Biochemist: What surface does this nanobody cover on its target, the Hpt domain-containing protein from Calditrichota bacterium? Here are the starting sequences.

Target: MGEVLNREELMARVDNDLELLGELIELYREDAPELLEQVRKAIEEHHGPNLKHYAHTLKGAVGNFCAQRAYELAYKLEKAGAENDFSTAAQDYQALVEELQRVEQALDGLASECAAGSSV

Nanobody: QVQLQESGGGLVQAGGSLRLSCTVSGRPFGVIAYGWFRQAAGKGREFVAAMRKLSGTQYHTDSVKGRFTISKDSAKNTMYLQMNSLKPEDTAVYYCAHSQDLRDLDAEENYSNWGQGTQVTVSS

This is the structural model for those sequences.
């Protein structure tokens, strides 16, 4: 199966607080496009420090959603930046982009549930 | 670069009020909440209050409940700590910071982008 988000862990992390979950989704969507672009640029420029920094930040953001595969891919890119080793960075970036598209779809489902779940 | 700057500290008599400001420059990523901490002389830095960035929901340590309130002015990229009914035990250096962790808003280790601090001194 390989869930994009570990839903049970996520709900535990937010203490079943749907308002907080909705806030996390909105805040993530404000940040993610720029973060992903900065990762891409760091790889293109072979800029180890920037790759480490922005991949670390993206890792934290997806970690808040218990998105394990996205987290692991961002962590791999963070390590690539820290080690100044770009040998697989372009491939890992593409895998991350694809996984983040799946994360966005899962977030759409969660956002709909937050709105529907607040009904009486 | 993201920088936080506190201001508004000073000397005030017990029972008085102060409003601290925290201005941010640069673009912070991953910010979920704003936090205020304080450090009295010879002590560790302790949690005072936090506010969720989007909803504005606030959390306070027990000793400041009902006396301290966080507010913000998004147009100025500034948040405030309104401190009323001040007591000598509120004397400390006050710091603002950002939380990127969705829980444990009272845990210092979950905060970053710390300001340099502003001194508040409450005389009896």
């Amino acid at each position: 199966m390989g869930e994009v988000l570990n839903r049970e862990e996520l709900m535990a992390r937010v203490d079943n607080d749907l308002e907080l979950l909705g806030e996390l989704i909105e805040l993530y969507r404000e940040d993610a496009p720029e973060l992903l672009e900065q990762v891409r640029k760091a790889i293109e420029e072979h800029h180890g420090p920037n790759l480490k920094h922005y991949a670390h930040t993206l890792k934290g953001a997806v970690g808040n959603f218990c998105a394990q595969r996205a987290y692991e891919l961002a962590y791999k890119l963070e390590k690539a930046g820290a080690e100044n080793d770009f040998s697989t960075a372009a491939q890992d970036y593409q895998a991350l982009v694809e996984e983040l598209q799946r994360v966005e779809q899962a977030l759409d489902g969660l956002a709909s549930e937050c709105a529907a779940g607040s009904s009486v | 670069q993201v920088q936080l700057q506190e201001s508004g500290g000073g000397l005030v008599q017990a029972g008085g009020s102060l409003r601290l400001s925290c201005t941010v420059s640069g673009r912070p990523f991953g910010v979920i909440a704003y936090g205020w901490f304080r450090q009295a002389a010879g002590k560790g830095r302790e949690f005072v209050a936090a506010m969720r960035k989007l909803s504005g929901t606030q959390y306070h340590t027990d000793s400041v409940k009902g006396r301290f309130t966080i507010s913000k002015d998004s147009a100025k990229n500034t948040m405030y700590l309104q401190m009323n009914s001040l007591k000598p035990e509120d004397t400390a250096v006050y710091y603002c910071a950002h939380s990127q962790d969705l829980r444990d808003l009272d845990a210092e280790e979950n905060y970053s982008n710390w300001g340099q601090g502003t001194q508040v001194t409450v005389s009896s």

Structural biologist: It covers a mostly helical face, where leucines lie among acidic side chains, with an arginine at one edge. Every structure and effect here is computed, not measured. Numbering runs sequentially along each chain, without an antibody scheme.

Biochemist: Each mutant is made from the running best and compared with it, beginning with the starting nanobody. What does L102R do in CDR3?

Structural biologist: It is predicted to bind worse. The leucine rests against the target's R13, V14, L24 and N64. Arginine reaches L20 and L24 but brings a positive charge near R13, which is probably unfavorable. The binder's R52 also loses its contacts with target D17 and L20.

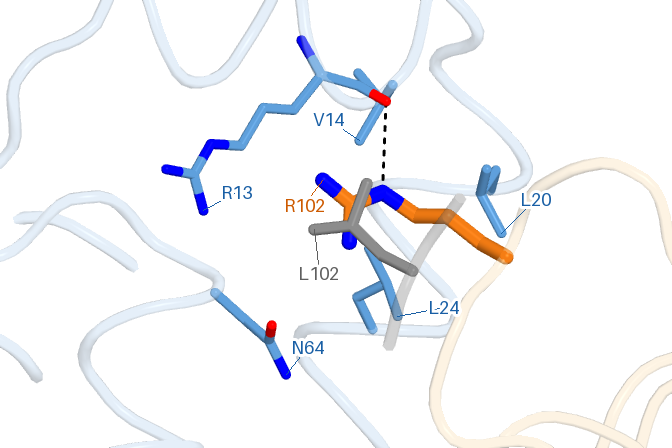
L102R is shown with target R13, V14, L20, L24 and N64, with the old side chain gray, the new one orange and the target's residues blue. The close-ups each come from a single predicted structure, whose polar contacts are dashed; only those that persist from model to model count as bonds in the text.

Biochemist: And G30N, in CDR1?

Structural biologist: That is expected to help, and it becomes the running best. The backbone hydrogen bond to target D31 stays, while asparagine adds one to the backbone of T57 and touches A61. The binder's F29 also reaches T57, though its R27 loses a hydrogen bond to target E30. A small polar side chain seems to use space that glycine leaves empty.

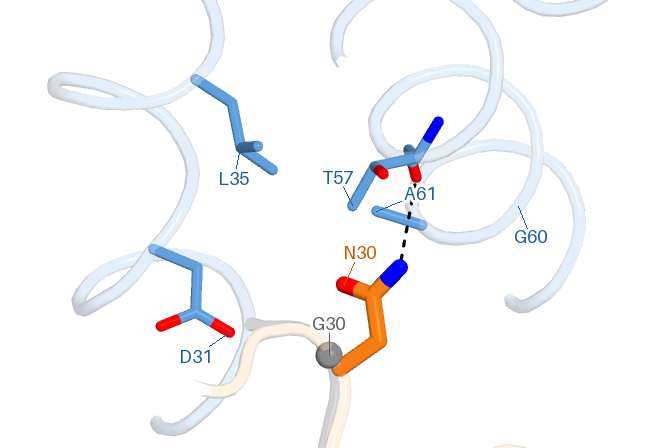
G30N is shown with target D31, L35, T57, G60 and A61.

Biochemist: What about R103L, in CDR3?

Structural biologist: It is predicted to be neutral, so R103 stays. The arginine lies against target R13, whereas leucine only grazes it. Removing a positive charge there may offset the lost contact.

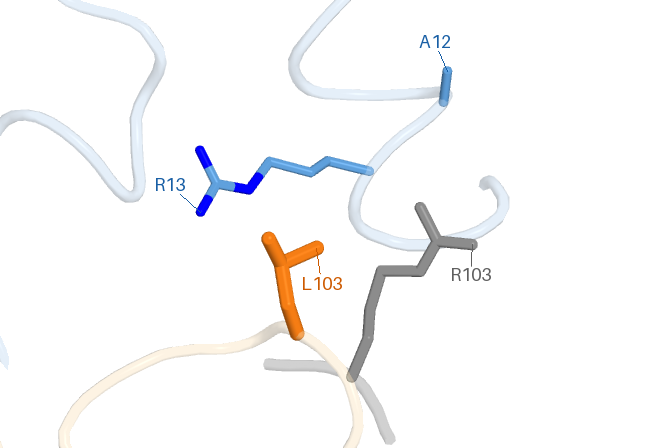
R103L is shown with target A12 and R13.

Biochemist: How does V31Q+R52K fare, across CDR1 and CDR2?

Structural biologist: The predicted effect is strongly negative. Valine and glutamine both just brush target L27. R52 forms salt bridges with target D17 and E23 and leans on L20, while lysine holds no lasting contact. Binder I32, K53 and L54 lose contacts too. Lysine may lack the reach and broad charged tip needed to span both acids, but either substitution could be responsible.

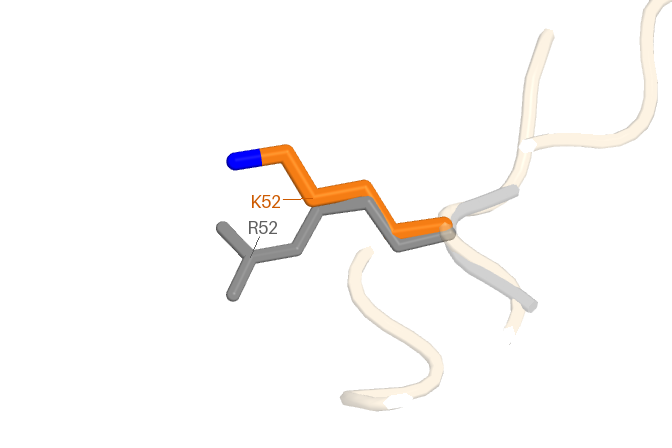
R52K is shown with the old binder laid onto the new pose and no target residue near enough to draw.

Biochemist: What happens with V31A?

Structural biologist: This mutant underperforms in silico. Alanine, like valine, hardly meets target L27, so the direct contacts don't explain it. Nearby, binder F29 loses target T57 and binder R27 regains the E30 backbone, suggesting that valine helps shape the loop.

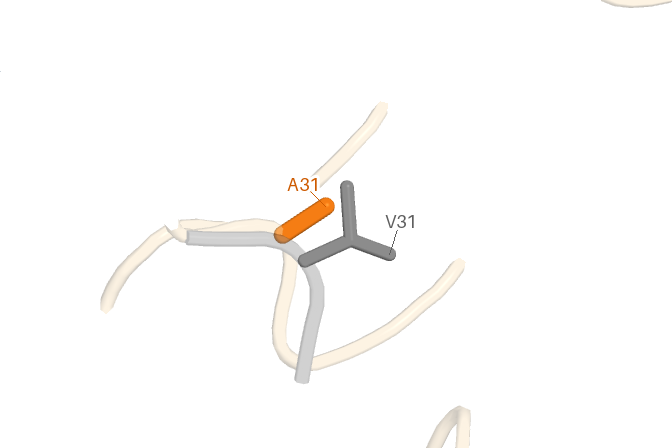
V31A is shown with no target residue near enough to draw.

Biochemist: And K53F, in CDR2?

Structural biologist: It is expected to hurt. Both side chains lie against target L27, so the ring finds no new partner. Binder L102 gains target N64, but binder I32 loses L24. The rigid ring may fit less easily than lysine's flexible chain.

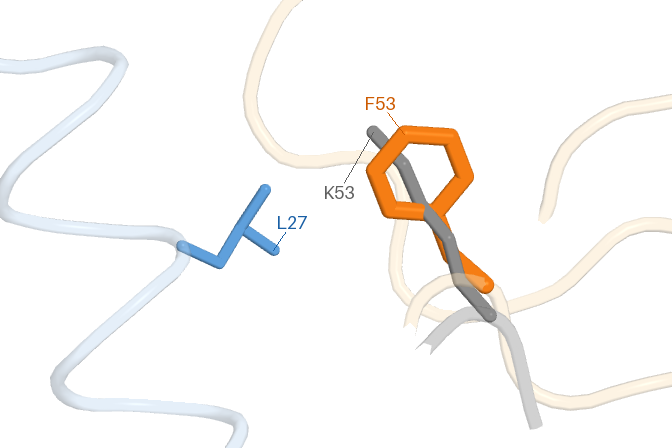
K53F is shown with target L27.

Biochemist: What does R27Y do in CDR1?

Structural biologist: It is predicted to be deleterious. Arginine pairs with the target's acidic D31 and E34, while tyrosine makes no persistent contact. The lost salt bridges may contribute, though one substitution can't establish that.

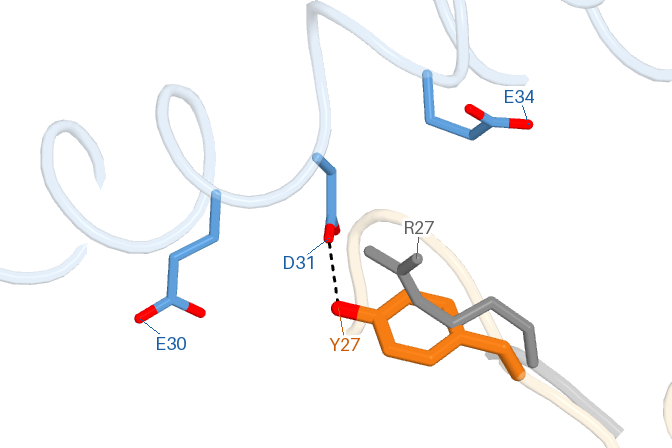
R27Y is shown with target E30, D31 and E34.

Biochemist: How about L102A?

Structural biologist: The predicted effect is positive, making G30N+L102A the running best. Leucine touches target R13, L20 and L24 in this background, and alanine keeps only L24. Since arginine does worse here and alanine better, I infer a cramped site that favors a compact side chain.

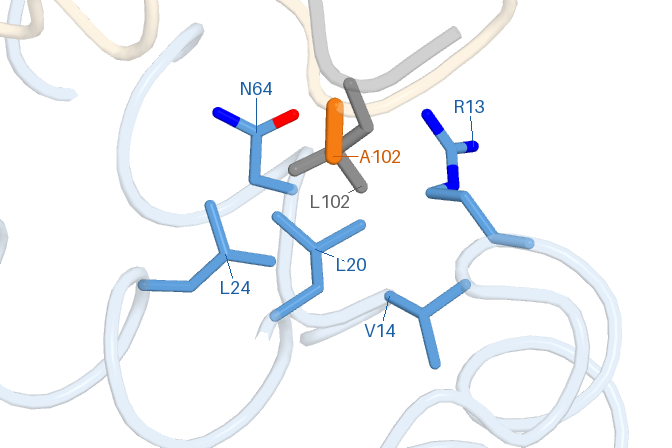
L102A is shown with target R13, V14, L20, L24 and N64.

Biochemist: What is the outcome of R27I?

Structural biologist: It is predicted to bind worse. Arginine's salt bridge to target D31 disappears, and isoleucine settles against nothing in its place. A hydrophobic side chain seems poorly suited to this acidic edge.

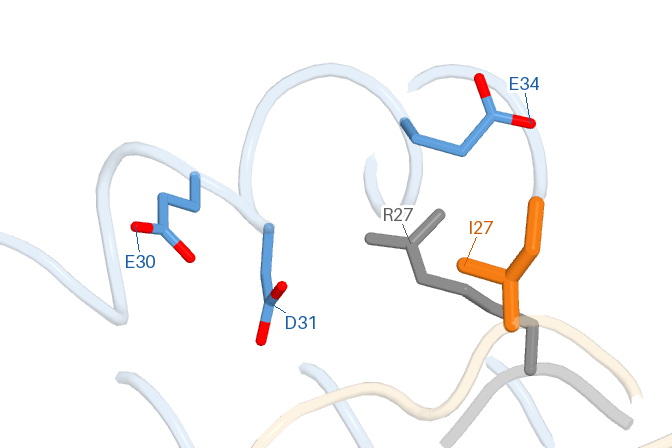
R27I is shown with target E30, D31 and E34.

Biochemist: And V31K?

Structural biologist: It underperforms by a wide margin in silico. Valine skims target L27 and D31, and lysine skims only L27, too small a difference to explain the result. As alanine also does worse, valine's branched shape may support CDR1.

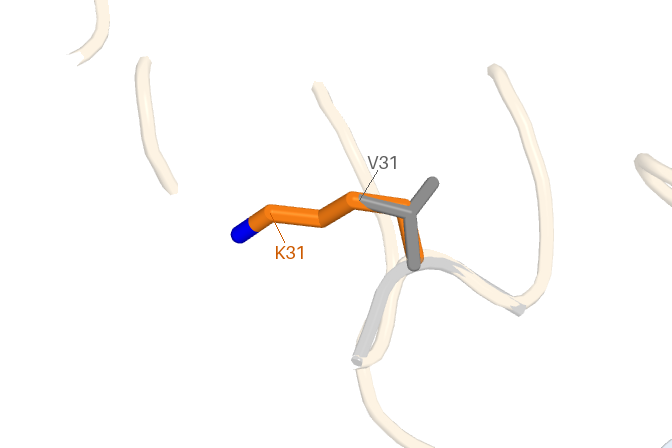
V31K is shown with no target residue near enough to draw.

Biochemist: What does D101E do in CDR3?

Structural biologist: The predicted effect is negligible, and D101 stays. Aspartate forms a salt bridge with target R13 that the longer glutamate doesn't maintain. Binder Q100 loses its hydrogen bond to target N64 and binder L54 loses L27. Meanwhile, binder N30 bonds to the T57 backbone and binder R103 no longer sits close to R13's charge, so the changes may cancel.

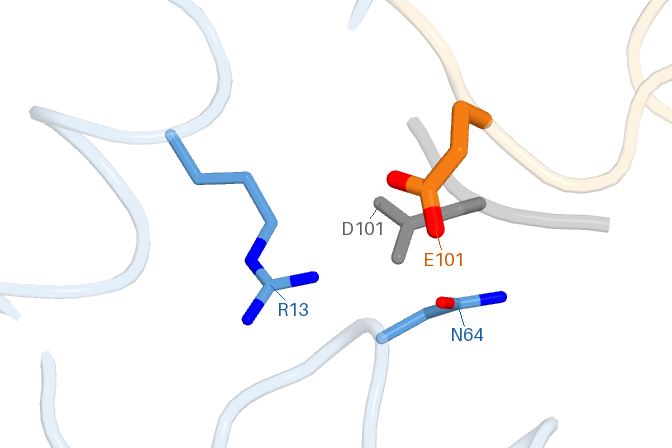
D101E is shown with target R13 and N64.

Biochemist: And D101S?

Structural biologist: It is predicted to be neutral too, leaving the running best unchanged. Serine gives up the salt bridge, and again the close approach of binder R103 to target R13 goes with it. The bridge appears dispensable, perhaps because it comes with that repulsion.

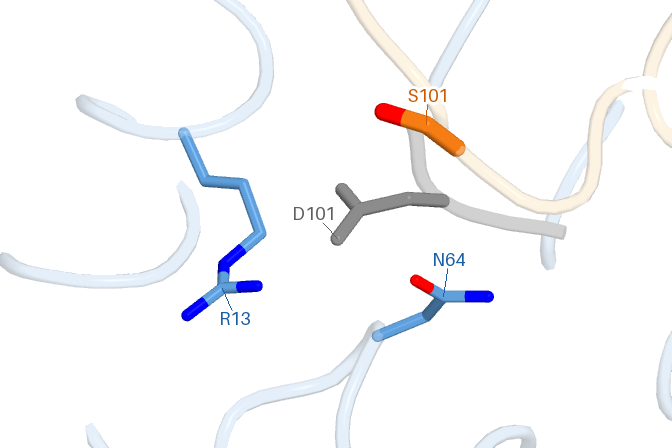
D101S is shown with target R13 and N64.

Biochemist: What about F29Y+R52F?

Structural biologist: The pair is expected to hurt badly. Tyrosine keeps phenylalanine's contacts with target D31, E34, L35 and T57 and adds Y54. Phenylalanine at 52 still touches target L20 but cannot form salt bridges with D17 and E23. That loss is the likelier cause, although neither substitution appears alone.

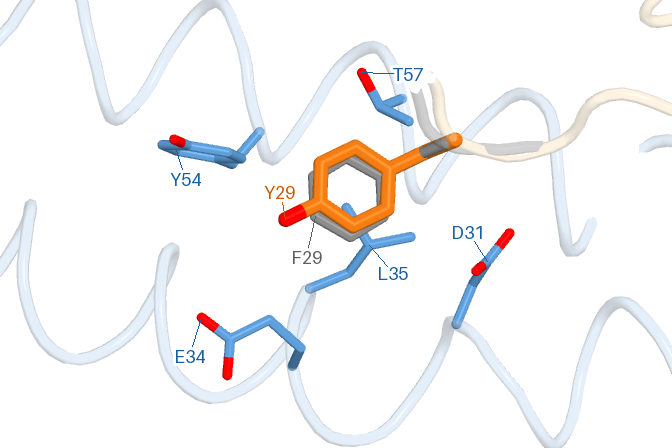
F29Y is shown with target D31, E34, L35, Y54 and T57.

Biochemist: How does Q100N+A102P fare in CDR3?

Structural biologist: It outperforms the running best in silico and takes its place. Asparagine preserves the backbone hydrogen bond to target N64. Where alanine touches just L24, proline meets L20, L24 and N64. Its compact ring may fill the site and stiffen the loop, but the gain belongs to the pair.

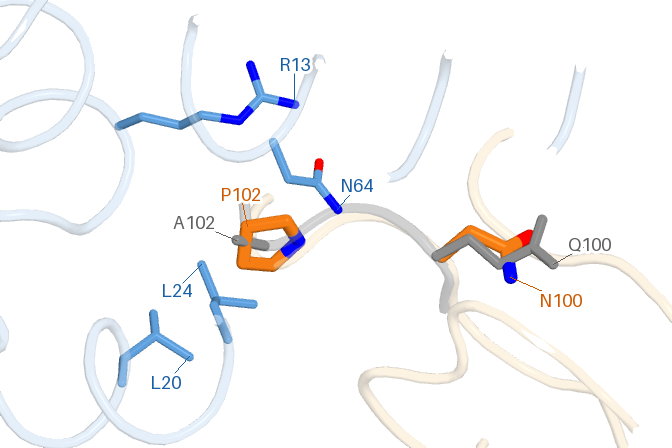
Q100N+A102P is shown with target R13, L20, L24 and N64.

Biochemist: And I32M, in CDR1?

Structural biologist: Here the predicted effect is negative. Both residues contact target L24, but the surroundings shift. Binder K53 gains a salt bridge to target E30, and binder R103 a hydrogen bond to the R13 backbone. However, binder R52 loses D17 and L20, and binder N100 loses its bond to N64. The longer methionine may disturb how the loops sit.

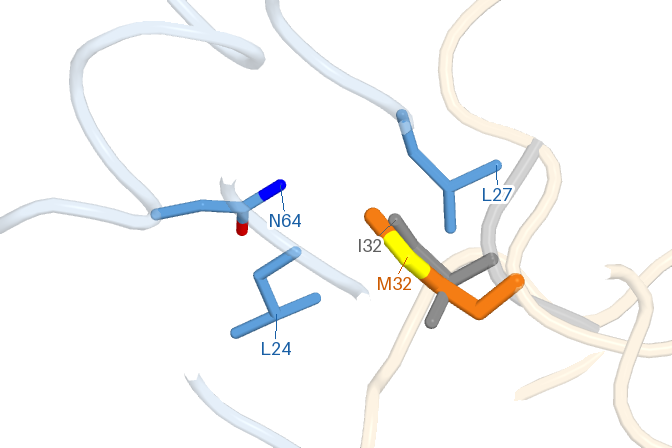
I32M is shown with target L24, L27 and N64.

Biochemist: What happens with N30F+R52H?

Structural biologist: This mutant is predicted to bind far worse. Phenylalanine keeps asparagine's backbone bond to target D31 and its A61 contact, and spreads over Y28, D31, A32, L35 and T57. Histidine at 52 loses both salt bridges and only glances off target L20 and E23. Losing arginine may outweigh the added contacts, or the ring may crowd its site; the pair can't separate these.

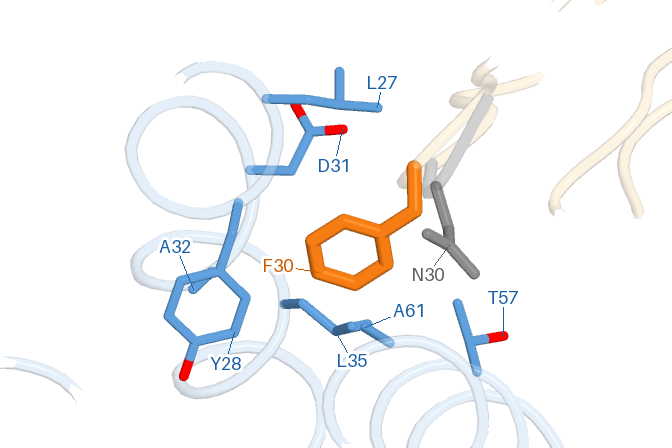
N30F is shown with target L27, Y28, D31, A32, L35, T57 and A61.

Biochemist: What about F29D?

Structural biologist: It is predicted to be strongly deleterious. The ring lies across target D31, E34, L35 and Y54. Aspartate retains only the L35 contact and puts a negative charge near D31, while binder R27 loses its salt bridge to that residue. Lost hydrophobic cover and repulsion probably both count.

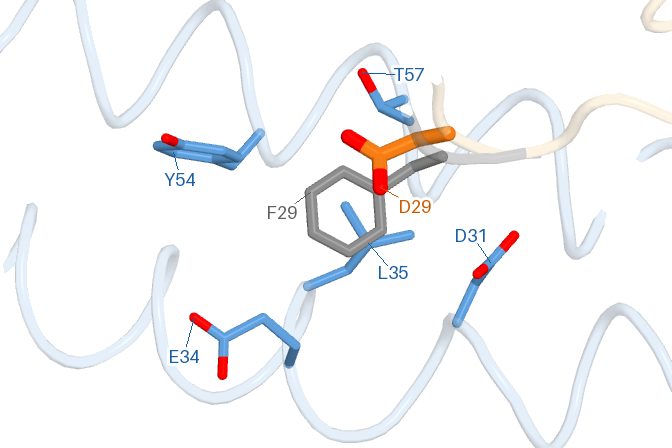
F29D is shown with target D31, E34, L35, Y54 and T57.

Biochemist: And R27H?

Structural biologist: It is expected to make little difference, so R27 stays. Histidine keeps neither the salt bridges to target D31 and E34 nor the hydrogen bond to the E30 backbone. Losing those bonds therefore can't by itself explain the tyrosine and isoleucine results. Polarity may matter, but the contacts don't settle it.

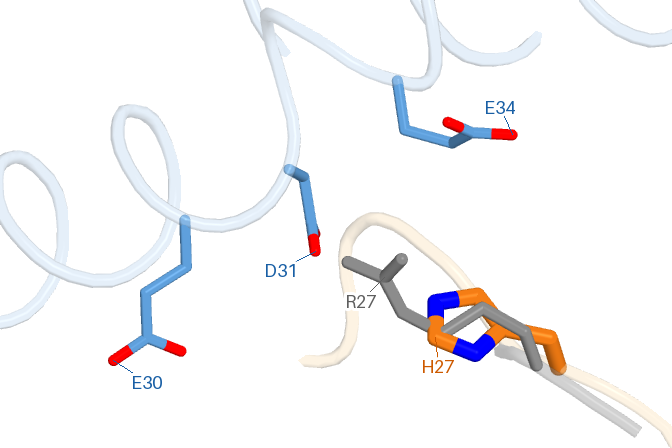
R27H is shown with target E30, D31 and E34.

Biochemist: Which design comes out best overall?

Structural biologist: The one carrying G30N+Q100N+L102P. It is predicted to bind far better than the starting nanobody, and its interface is modelled with confidence.

Final nanobody: QVQLQESGGGLVQAGGSLRLSCTVSGRPFNVIAYGWFRQAAGKGREFVAAMRKLSGTQYHTDSVKGRFTISKDSAKNTMYLQMNSLKPEDTAVYYCAHSNDPRDLDAEENYSNWGQGTQVTVSS

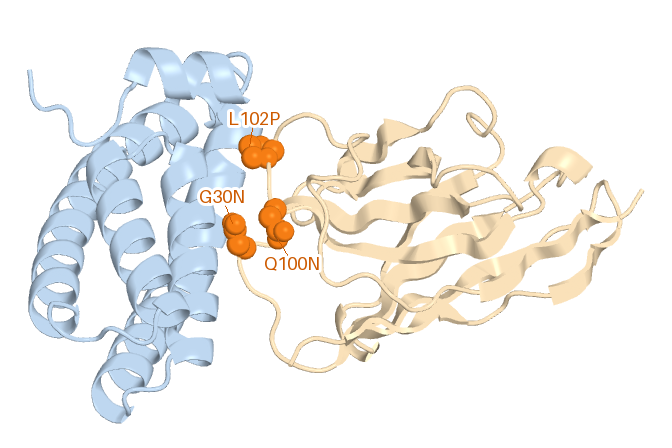
The whole final complex is shown with the target pale blue, the binder pale orange and the side chains that differ from the start as orange spheres.

Biochemist: So what does this target want from a binder?

Structural biologist: In CDR1, the predictions favor an aromatic ring at 29 over target L35 and its neighbors, asparagine at 30 beside target D31 and A61, and isoleucine at 32 against target L24. They also favor valine at 31, despite its minimal contact. Arginine or histidine suits 27.

In CDR2, they favor arginine at 52, bridging target D17 and E23. Every mutant lacking it does far worse, though each carries a second substitution. Binder K53 and L54 cover target L27, and binder S55 hydrogen-bonds to E23.

In CDR3, they favor a compact, uncharged residue at 102 against target L24, with the best result from proline alongside N100, whose backbone bonds to target N64. Positions 101 and 103 tolerate the changes tried.

The predictions argue against an acid at 29, arginine at 102, tyrosine or isoleucine at 27, alanine or lysine at 31, methionine at 32 and phenylalanine at 53. Throughout, side chains that suit the local shape and charge appear to matter more than simply touching more of the target.